User: The target is a MarR family transcriptional regulator from the Asgard group.

Target sequence: MFAGILRSLPPSANFVFYVLDRLGPLPRHRLLDETNLPDRTLGYALEALLKMGLVTKMLDEKDARIRIYDIPSPIIIQA

Starting nanobody, numbered sequentially like the target: QVQLVESGGGLVQAGGSLRLSCAASGFTTDIQAYWWYRQAPGKEREWVAAIDTEPGRTWYADSVKGRFTISRDNAKNTVYLQMNSLKPEDTAVYYCNVVVYDSRGRTIHYWGQGTQVTVSA

Structure prediction before any mutation:
């Protein structure tokens, strides 16, 4: 579904998407650990992914201060 | 009610042009981005182009670069795809996709029903 547009984004954004695709939903600190990206680089990658709708964020069920990042589920809307 | 209405598809000879439109209505939050996808018979959906609503950055699949141009009109919540130099391999149903955030900040994709583009040799 997203392969084409991912090739158009920076490598850091591609890598973050890959990590989420393989490991499932992760909080930000786990993305830092798994990607070993500098903090600012991860922030830019997530911002690009979120803006383009390639990644979603949600609140952790136990601690609403924690953001969980995930690949969004497709939604088909019929007019 | 959220609605996406694609239009502008049709039958055209190779080398010709078509302009697709997708008018979005009923959204309660600001649209973040628009995508165009296409699906040829027996194949999976293929991403074609994307544009964000602010500042209006564009992205294209390699197969359409230089031939297709995506644009949007934020006042009308409408995205367009100008398709020039059409080839038979461009034959597909073309879908628009709209990206918004819901009230909880989650990313939502809305898909249109599609418009048929047929390019004859």
């Amino acid at each position: 579904m997203f392969a084409g547009i991912l090739r158009s984004l920076p490598p850091s954004a591609n890598f973050v998407f890959y990590v989420l695709d393989r490991l499932g939903p992760l909080p930000r600190h786990r993305l830092l650990d798994e990607t070993n990206l500098p903090d600012r680089t991860l922030g830019y990658a997530l911002e690009a992914l979120l803006k383009m709708g390639l990644v979603t964020k949600m609140l952790d069920e136990k601690d609403a201060r924690i953001r969980i990042y995930d690949i969004p589920s497709p939604i088909i809307i019929q007019a | 009610q959220v609605q996406l209405v694609e239009s502008g598809g049709g039958l055209v000879q190779a080398g010709g042009s078509l302009r697709l439109s997708c008018a979005a209505s009923g959204f309660t939050t600001d649209i973040q981005a628009y995508w165009w996808y296409r699906q040829a018979p027996g194949k999976e959906r293929e991403w074609v182009a994307a544009i964000d609503t602010e500042p209006g950055r564009t992205w294209y699949a390699d197969s359409v670069k230089g031939r297709f141009t995506i644009s949007r009109d934020n006042a009308k919540n409408t995205v367009y795809l100008q398709m020039n130099s059409l080839k038979p391999e461009d034959t597909a149903v073309y879908y628009c996709n709209v990206v918004v955030y819901d009230s909880r900040g989650r990313t939502i994709h809305y898909w249109g029903q599609g418009t048929q583009v047929t390019v004859s040799a």

Advisor: Every structure described here, and every increase, decrease or neutral effect, is a computational estimate rather than a measurement.

User: What happens with p.Gln32Glu + p.Ile108Gly?

Advisor: This mutant scores far below the starting design. Originally, Gln32 in CDR1 hydrogen-bonds to target Lys51, and Ile108 in CDR3 grazes target Ile75. Glutamate might seem a natural partner for lysine, but no reliable pose emerges, and neither replacement can be blamed individually.

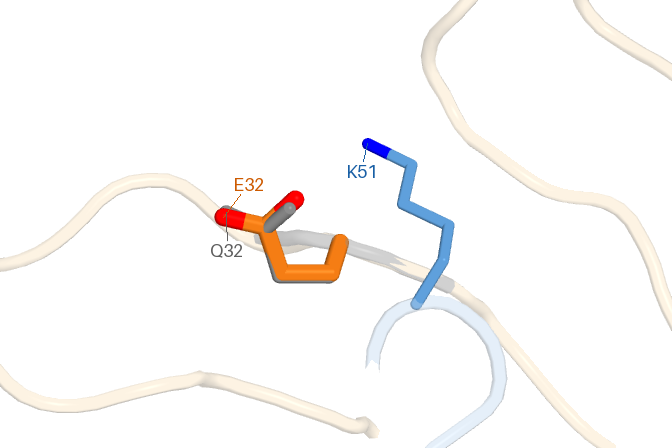
Close-up of p.Gln32Glu overlaid on the earlier pose, with the old side chain gray, the new one orange and target Lys51 blue. Each close-up shows one of several predicted models, with close polar atoms joined by dashes; some don't hold up in repeat predictions, and the text doesn't count them.

User: How about p.Ala50Asn + p.Tyr110Trp?

Advisor: It ranks far lower than the start. Ala50 in CDR2 lightly touches target Ile5 and Met52, while Tyr110 in CDR3 rests against target Ile77. The mutant's placement is uncertain; either polarity beside hydrophobic residues or the larger ring could be responsible.

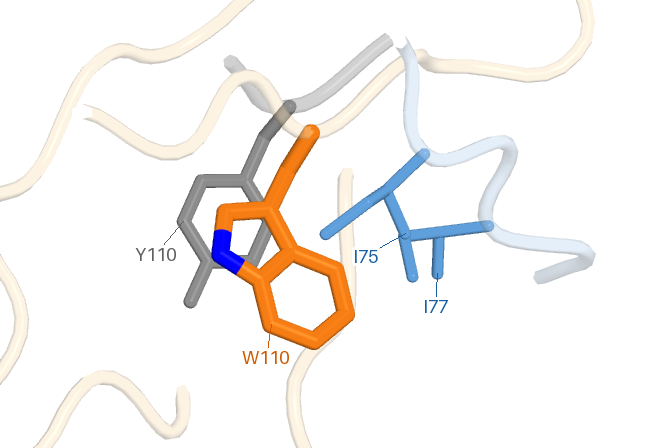
Position of p.Tyr110Trp near target Ile75 and Ile77.

User: And p.Gly105Asn, in CDR3?

Advisor: It scores above the start and becomes the running best. Glycine hardly reaches target Lys57, whereas asparagine lies against it, plausibly adding contact without adding charge.

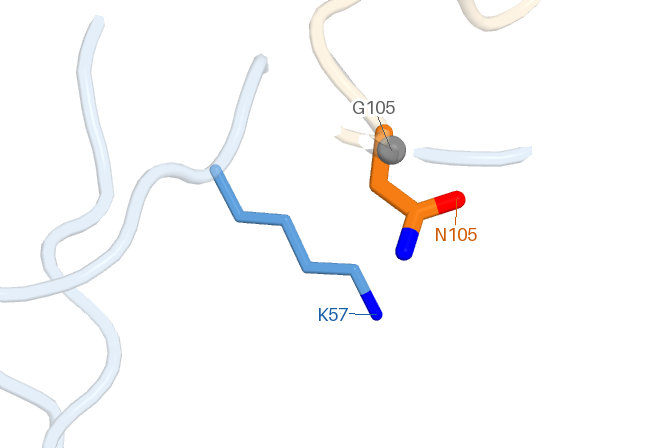
The p.Gly105Asn replacement beside target Lys57.

User: What does p.Thr107Phe do?

Advisor: Predicted affinity decreases sharply. In CDR3, Thr107 nestles against target Gly53, Thr56 and Pro72, hydrogen-bonding to the Val55 backbone and, through its own backbone, to Thr56. Phenylalanine gives no dependable pose, perhaps because this spot needs a small side chain that can hydrogen-bond.

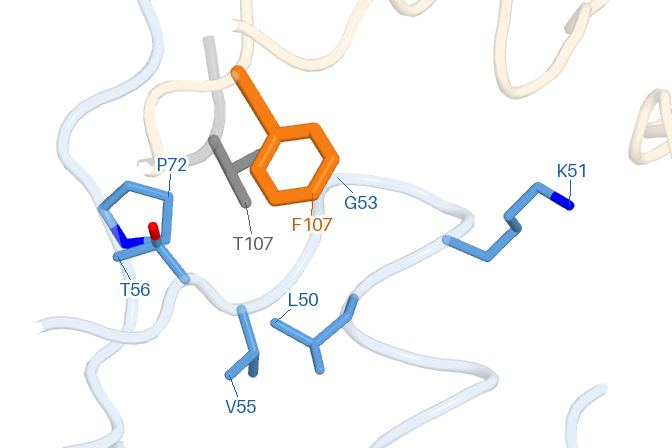
View of p.Thr107Phe with target Gly53, Val55, Thr56 and Pro72.

User: What about p.Glu54Met, in CDR2?

Advisor: The mutant ranks lower than the running best. Both side chains only skim target Lys51, so the contacts don't explain the drop, though losing a negative charge near lysine may matter.

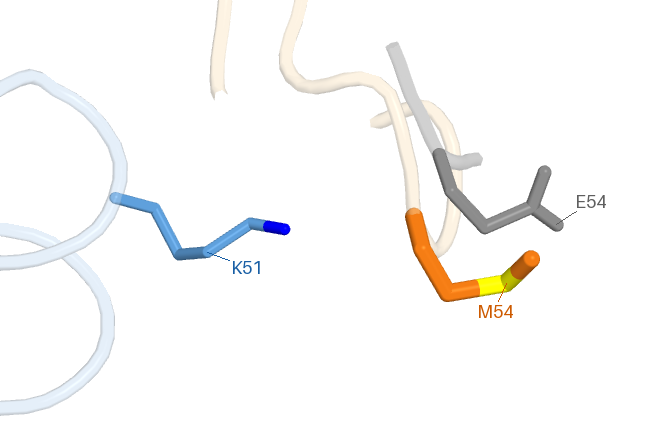
The p.Glu54Met replacement near target Lys51.

User: How does p.Gln32Asp + p.Arg106His fare?

Advisor: It underperforms badly in silico. Gln32 lies against target Lys51 and hydrogen-bonds to it, while Arg106 in CDR3 brushes target Thr56 and Lys57. The mutant cannot be placed reliably. An acid at binder position 32 again accompanies a decrease, but again it is not the only change.

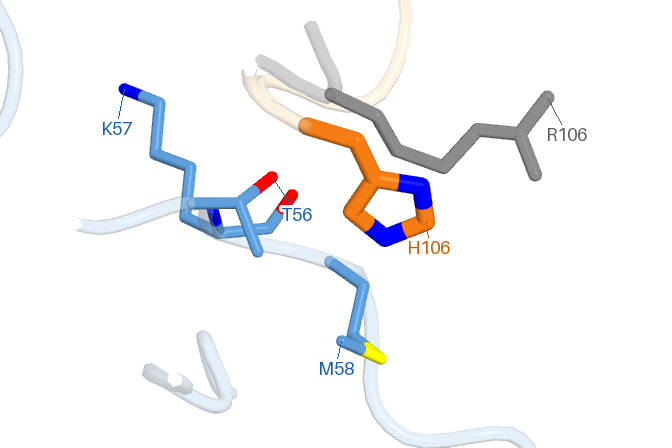
Overlay of p.Arg106His on the earlier pose, with target Thr56, Lys57 and Met58.

User: And p.Asp52Met + p.Asn105Asp?

Advisor: This pair scores below the running best. It alters the binder residues that lean on target Lys51 and Lys57, respectively, removing an acid from CDR2 and adding one to CDR3. With the resulting pose uncertain, the cause stays open.

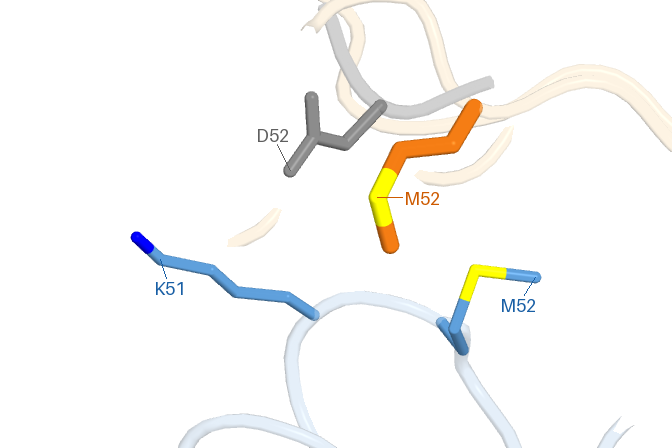
Close-up of p.Asp52Met with target Lys51 and Met52.

User: What comes of p.Arg106Phe?

Advisor: Predicted affinity increases greatly, making this the running best. Where arginine only grazes target Thr56 and Lys57, phenylalanine spreads across the strand residues Lys57, Met58 and Leu59. A neutral ring probably suits their hydrocarbon surfaces better than a positive charge does.

The pose also shifts. The binder's framework Trp47 trades target Gly4 for Met1 and Phe2, and binder Arg57 gains a hydrogen bond to the target's Ser8 backbone. Binder Gln32 and Tyr37 lose their bonds to target Lys51 and the Met1 backbone, respectively.

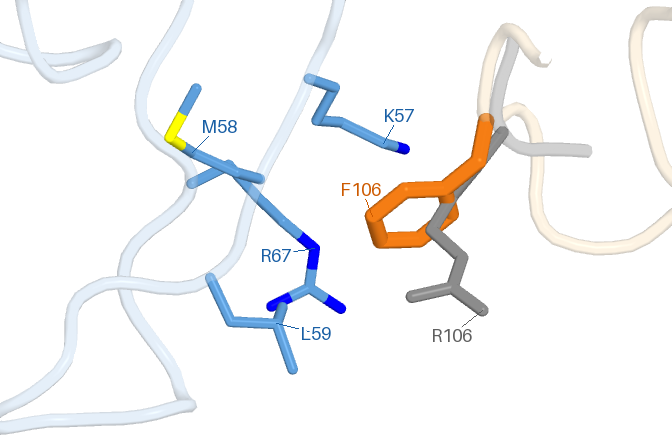
The p.Arg106Phe replacement by target Lys57, Met58, Leu59 and Arg67, with the old binder overlaid on the new pose.

User: What about p.Trp35Ile + p.Val99Ser?

Advisor: The mutant ranks far lower, with no trustworthy pose. Trp35 in CDR1 covers target Phe2, Ile5, Met52 and Leu54 and hydrogen-bonds to the Met52 backbone; Val99 in CDR3 meets target Met52 and Gly53. Together, the smaller replacements probably hollow out a hydrophobic core.

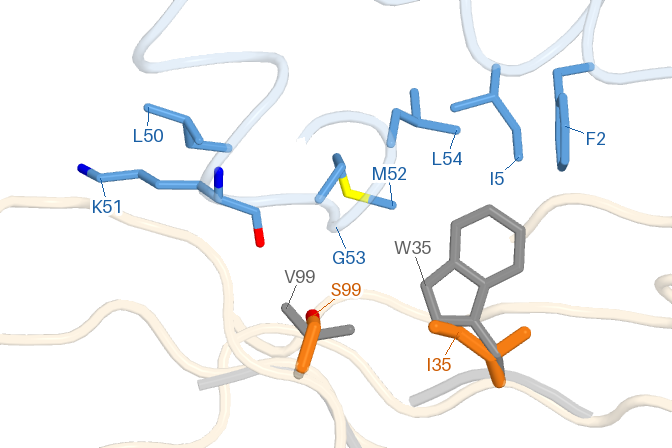
Overlay of p.Trp35Ile + p.Val99Ser on the earlier pose, with target Phe2, Ile5, Met52, Gly53 and Leu54.

User: And p.Tyr101Phe + p.Asn105Asp, both in CDR3?

Advisor: Together they score far below the running best. Phenylalanine keeps tyrosine's contact with target Leu50 and Lys51. However, the backbone hydrogen bond from binder position 105 to target Lys57 disappears, as does the bond from binder Thr107 to the target's Val55 backbone. Binder Trp47 gains one to the target's Met1 backbone, apparently without compensating.

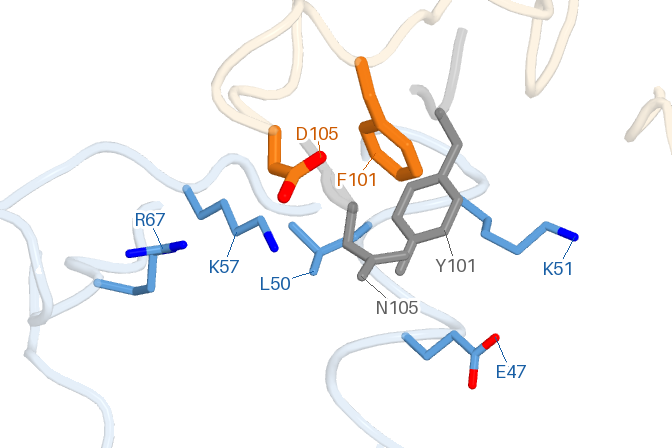
View of p.Tyr101Phe + p.Asn105Asp with target Leu50, Lys51 and Lys57.

User: What does p.Asn105Asp do alone?

Advisor: It also ranks far lower, so it could account for the preceding decrease. Aspartate forms a salt bridge with target Lys57 in place of the backbone hydrogen bond. Binder Trp47 again bonds to target Met1, but binder Thr107 loses target Val55 and framework Trp111 leaves target Pro74. The charge pair seems not to repay a disturbed CDR3.

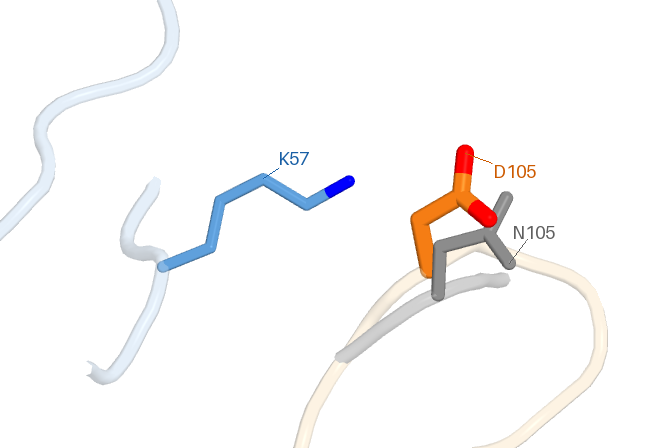
The p.Asn105Asp replacement beside target Lys57.

User: How about p.Tyr101Arg?

Advisor: Predicted affinity decreases steeply. Arginine keeps target Leu50 and forms a salt bridge with Glu47, but gives up Lys51 and approaches the like-charged Lys57. Although binder Glu54 gains a backbone bond to target Lys51, binder Arg57, Asn105 and Thr107 lose hydrogen bonds to target Ser8, Lys57 and Val55. Repulsion and rearrangement may outweigh the new attraction.

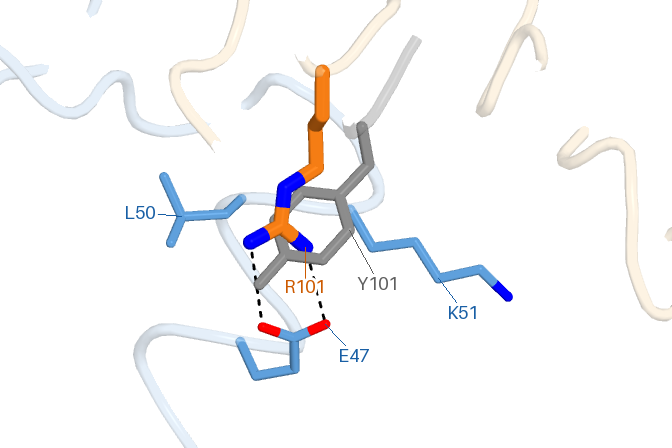
Close-up of p.Tyr101Arg with target Glu47, Leu50 and Lys51.

User: And p.Thr107Ile?

Advisor: It scores far below the running best and lacks a reliable pose. Threonine now hydrogen-bonds to the backbones of target Leu50 and Val55. Isoleucine shares its branching but lacks the hydroxyl, which suggests polarity matters here.

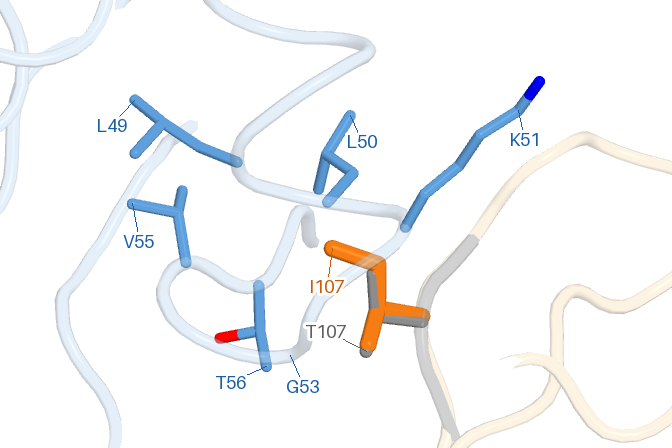
Overlay of p.Thr107Ile on the earlier pose, with target Leu50, Val55 and Thr56.

User: What happens with p.Phe106Tyr?

Advisor: The mutant underperforms in silico. Tyrosine keeps target Lys57 and hydrogen-bonds to Arg67, but loses Met58 and Leu59. The added hydroxyl may draw the ring off that hydrophobic surface.

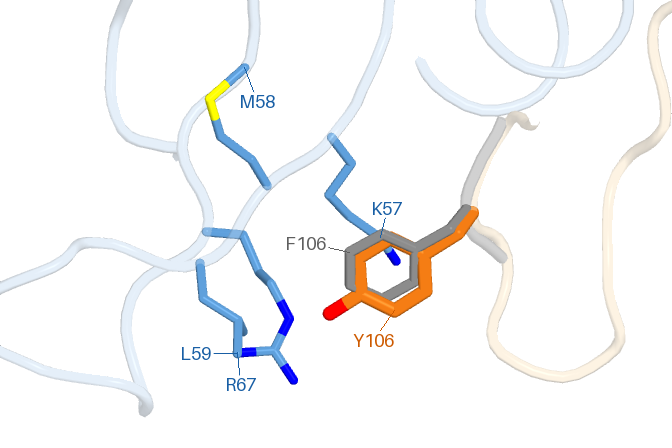
The p.Phe106Tyr replacement among target Lys57, Met58, Leu59 and Arg67.

User: And with p.Tyr101Leu?

Advisor: It ranks lower than the running best, although leucine still meets target Leu50 and Lys51. Binder Phe106 gains target Arg67 and binder Trp111 swaps target Pro74 for Ile75, while binder Asn105 loses its backbone bond to target Lys57. Tyrosine may support the loop better, but the local contacts don't settle it.

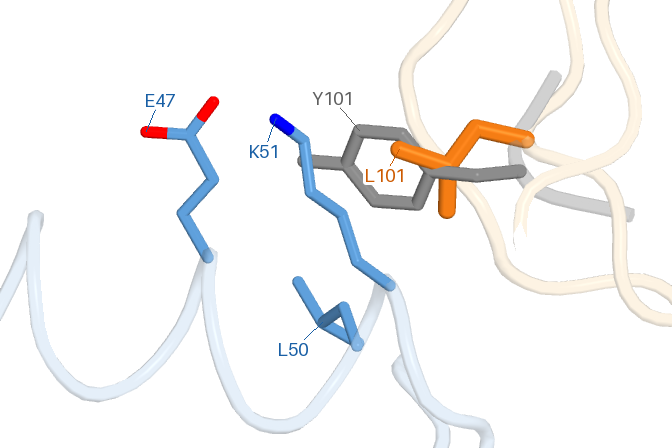
View of p.Tyr101Leu with target Glu47, Leu50 and Lys51.

User: What about p.Gln32Thr + p.Thr107Asn?

Advisor: This mutant outperforms the running best in silico and takes its place. Gln32 only brushes target Lys51 by now, whereas Thr32 sits against it and hydrogen-bonds to its backbone. Asn107 loses snug contact with target Thr56 but preserves the bonds to the Leu50 and Val55 backbones. Both small polar side chains appear to suit exposed backbone, though neither can be credited separately.

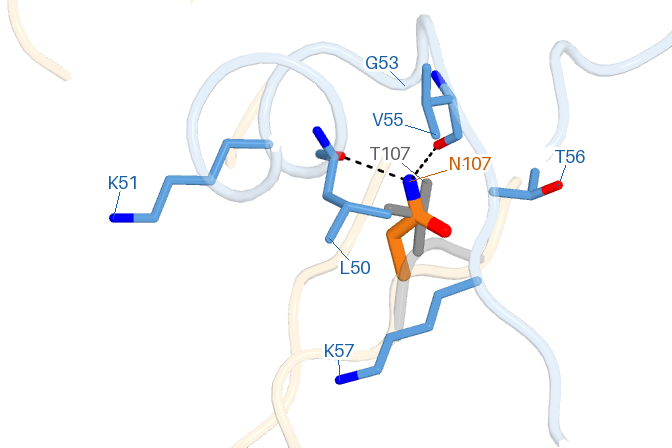
Close-up of p.Thr107Asn with target Leu50, Val55 and Thr56.

User: How does p.Asp52Leu + p.Ile108Glu compare?

Advisor: It scores about level, and the running best stays. Binder Leu52 presses against target Lys51 and Met52, where aspartate only grazes Met52; binder position 108 makes no lasting contact either way. Meanwhile, binder Tyr101 loses target Glu47 and binder Asn105 loses its bond to target Lys57, possibly cancelling any gain.

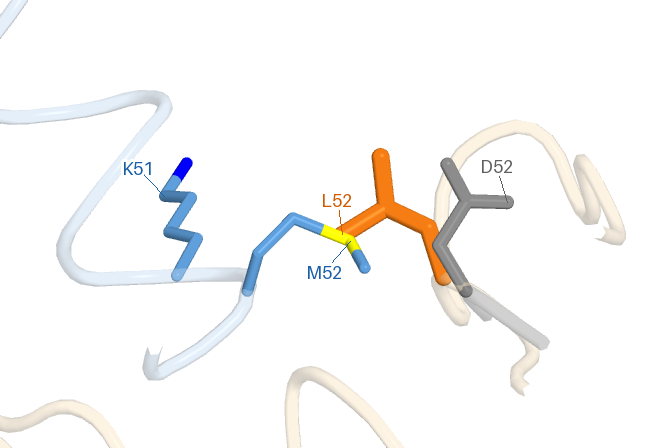
The p.Asp52Leu replacement beside target Lys51 and Met52.

User: And p.Ala50Val?

Advisor: Predicted affinity is essentially unchanged, so valine is not kept. It reaches target Ile5 and Met52 more fully than alanine, but binder Trp35 loses its packing against Met52. Contact seems to be redistributed rather than added.

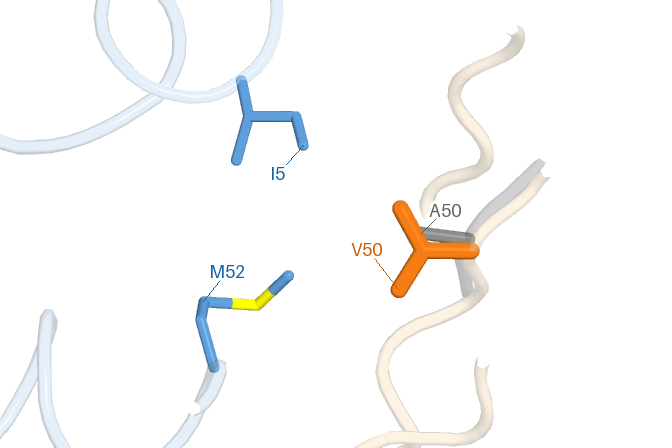
View of p.Ala50Val with target Ile5 and Met52.

User: What does p.Phe106Ile do?

Advisor: It ranks far lower. Phenylalanine spans target Lys57, Met58, Leu59 and Arg67, while isoleucine scarcely reaches Lys57. Hydrophobicity alone seems insufficient without the ring's reach and flat face.

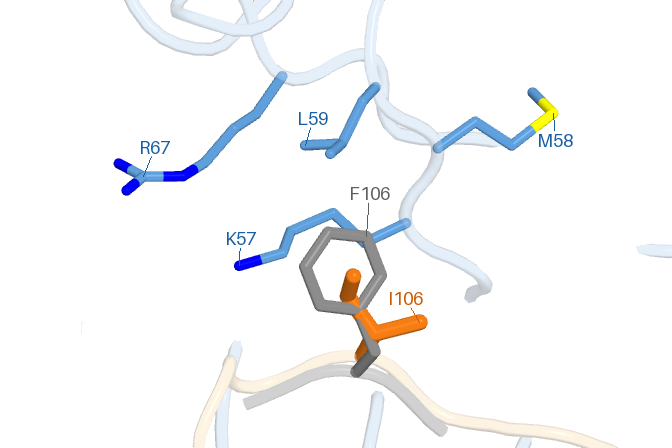
The p.Phe106Ile replacement near target Lys57, Met58, Leu59 and Arg67.

User: Which design is best overall?

Advisor: The one carrying p.Gln32Thr + p.Gly105Asn + p.Arg106Phe + p.Thr107Asn. It scores far above the start, and its interface is predicted with confidence.

Its sequence is: QVQLVESGGGLVQAGGSLRLSCAASGFTTDITAYWWYRQAPGKEREWVAAIDTEPGRTWYADSVKGRFTISRDNAKNTVYLQMNSLKPEDTAVYYCNVVVYDSRNFNIHYWGQGTQVTVSA

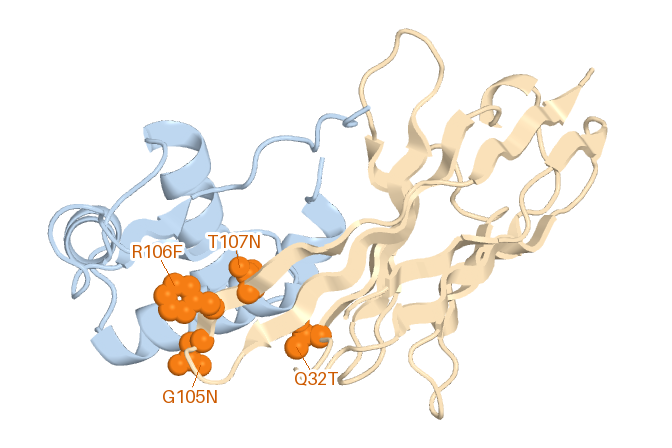
The whole final complex, with the target pale blue, the binder pale orange and side chains that differ from the start as orange spheres.

User: What does this target want from a binder?

Advisor: The predictions favor large aromatic side chains over the target's Met1, Phe2, Ile5, Met52 and Leu54, supplied by binder Trp35, Trp47 and Trp59, with Ala33 and Val99 alongside. They favor binder Tyr101 against target Glu47, Leu50 and Lys51, and especially Phe106 across target Lys57, Met58, Leu59 and Arg67.

Around these, the modelled interface relies on neutral polar residues: binder Thr32, Asn107 and His109 hydrogen-bond to the target backbone at Lys51, Leu50, Val55 and Gly53, while the Asn105 backbone engages target Lys57.

On the binder, the predictions argue against hydrophobic bulk at 107, tyrosine or isoleucine at 106, arginine or leucine at 101, aspartate at 105, methionine at 54, and shrinking 35 and 99 together. Acids at 32 are suspect, though never tested alone. Neither new salt bridge raises predicted affinity, so keeping the ring contacts and backbone hydrogen bonds looks more useful than pairing charges.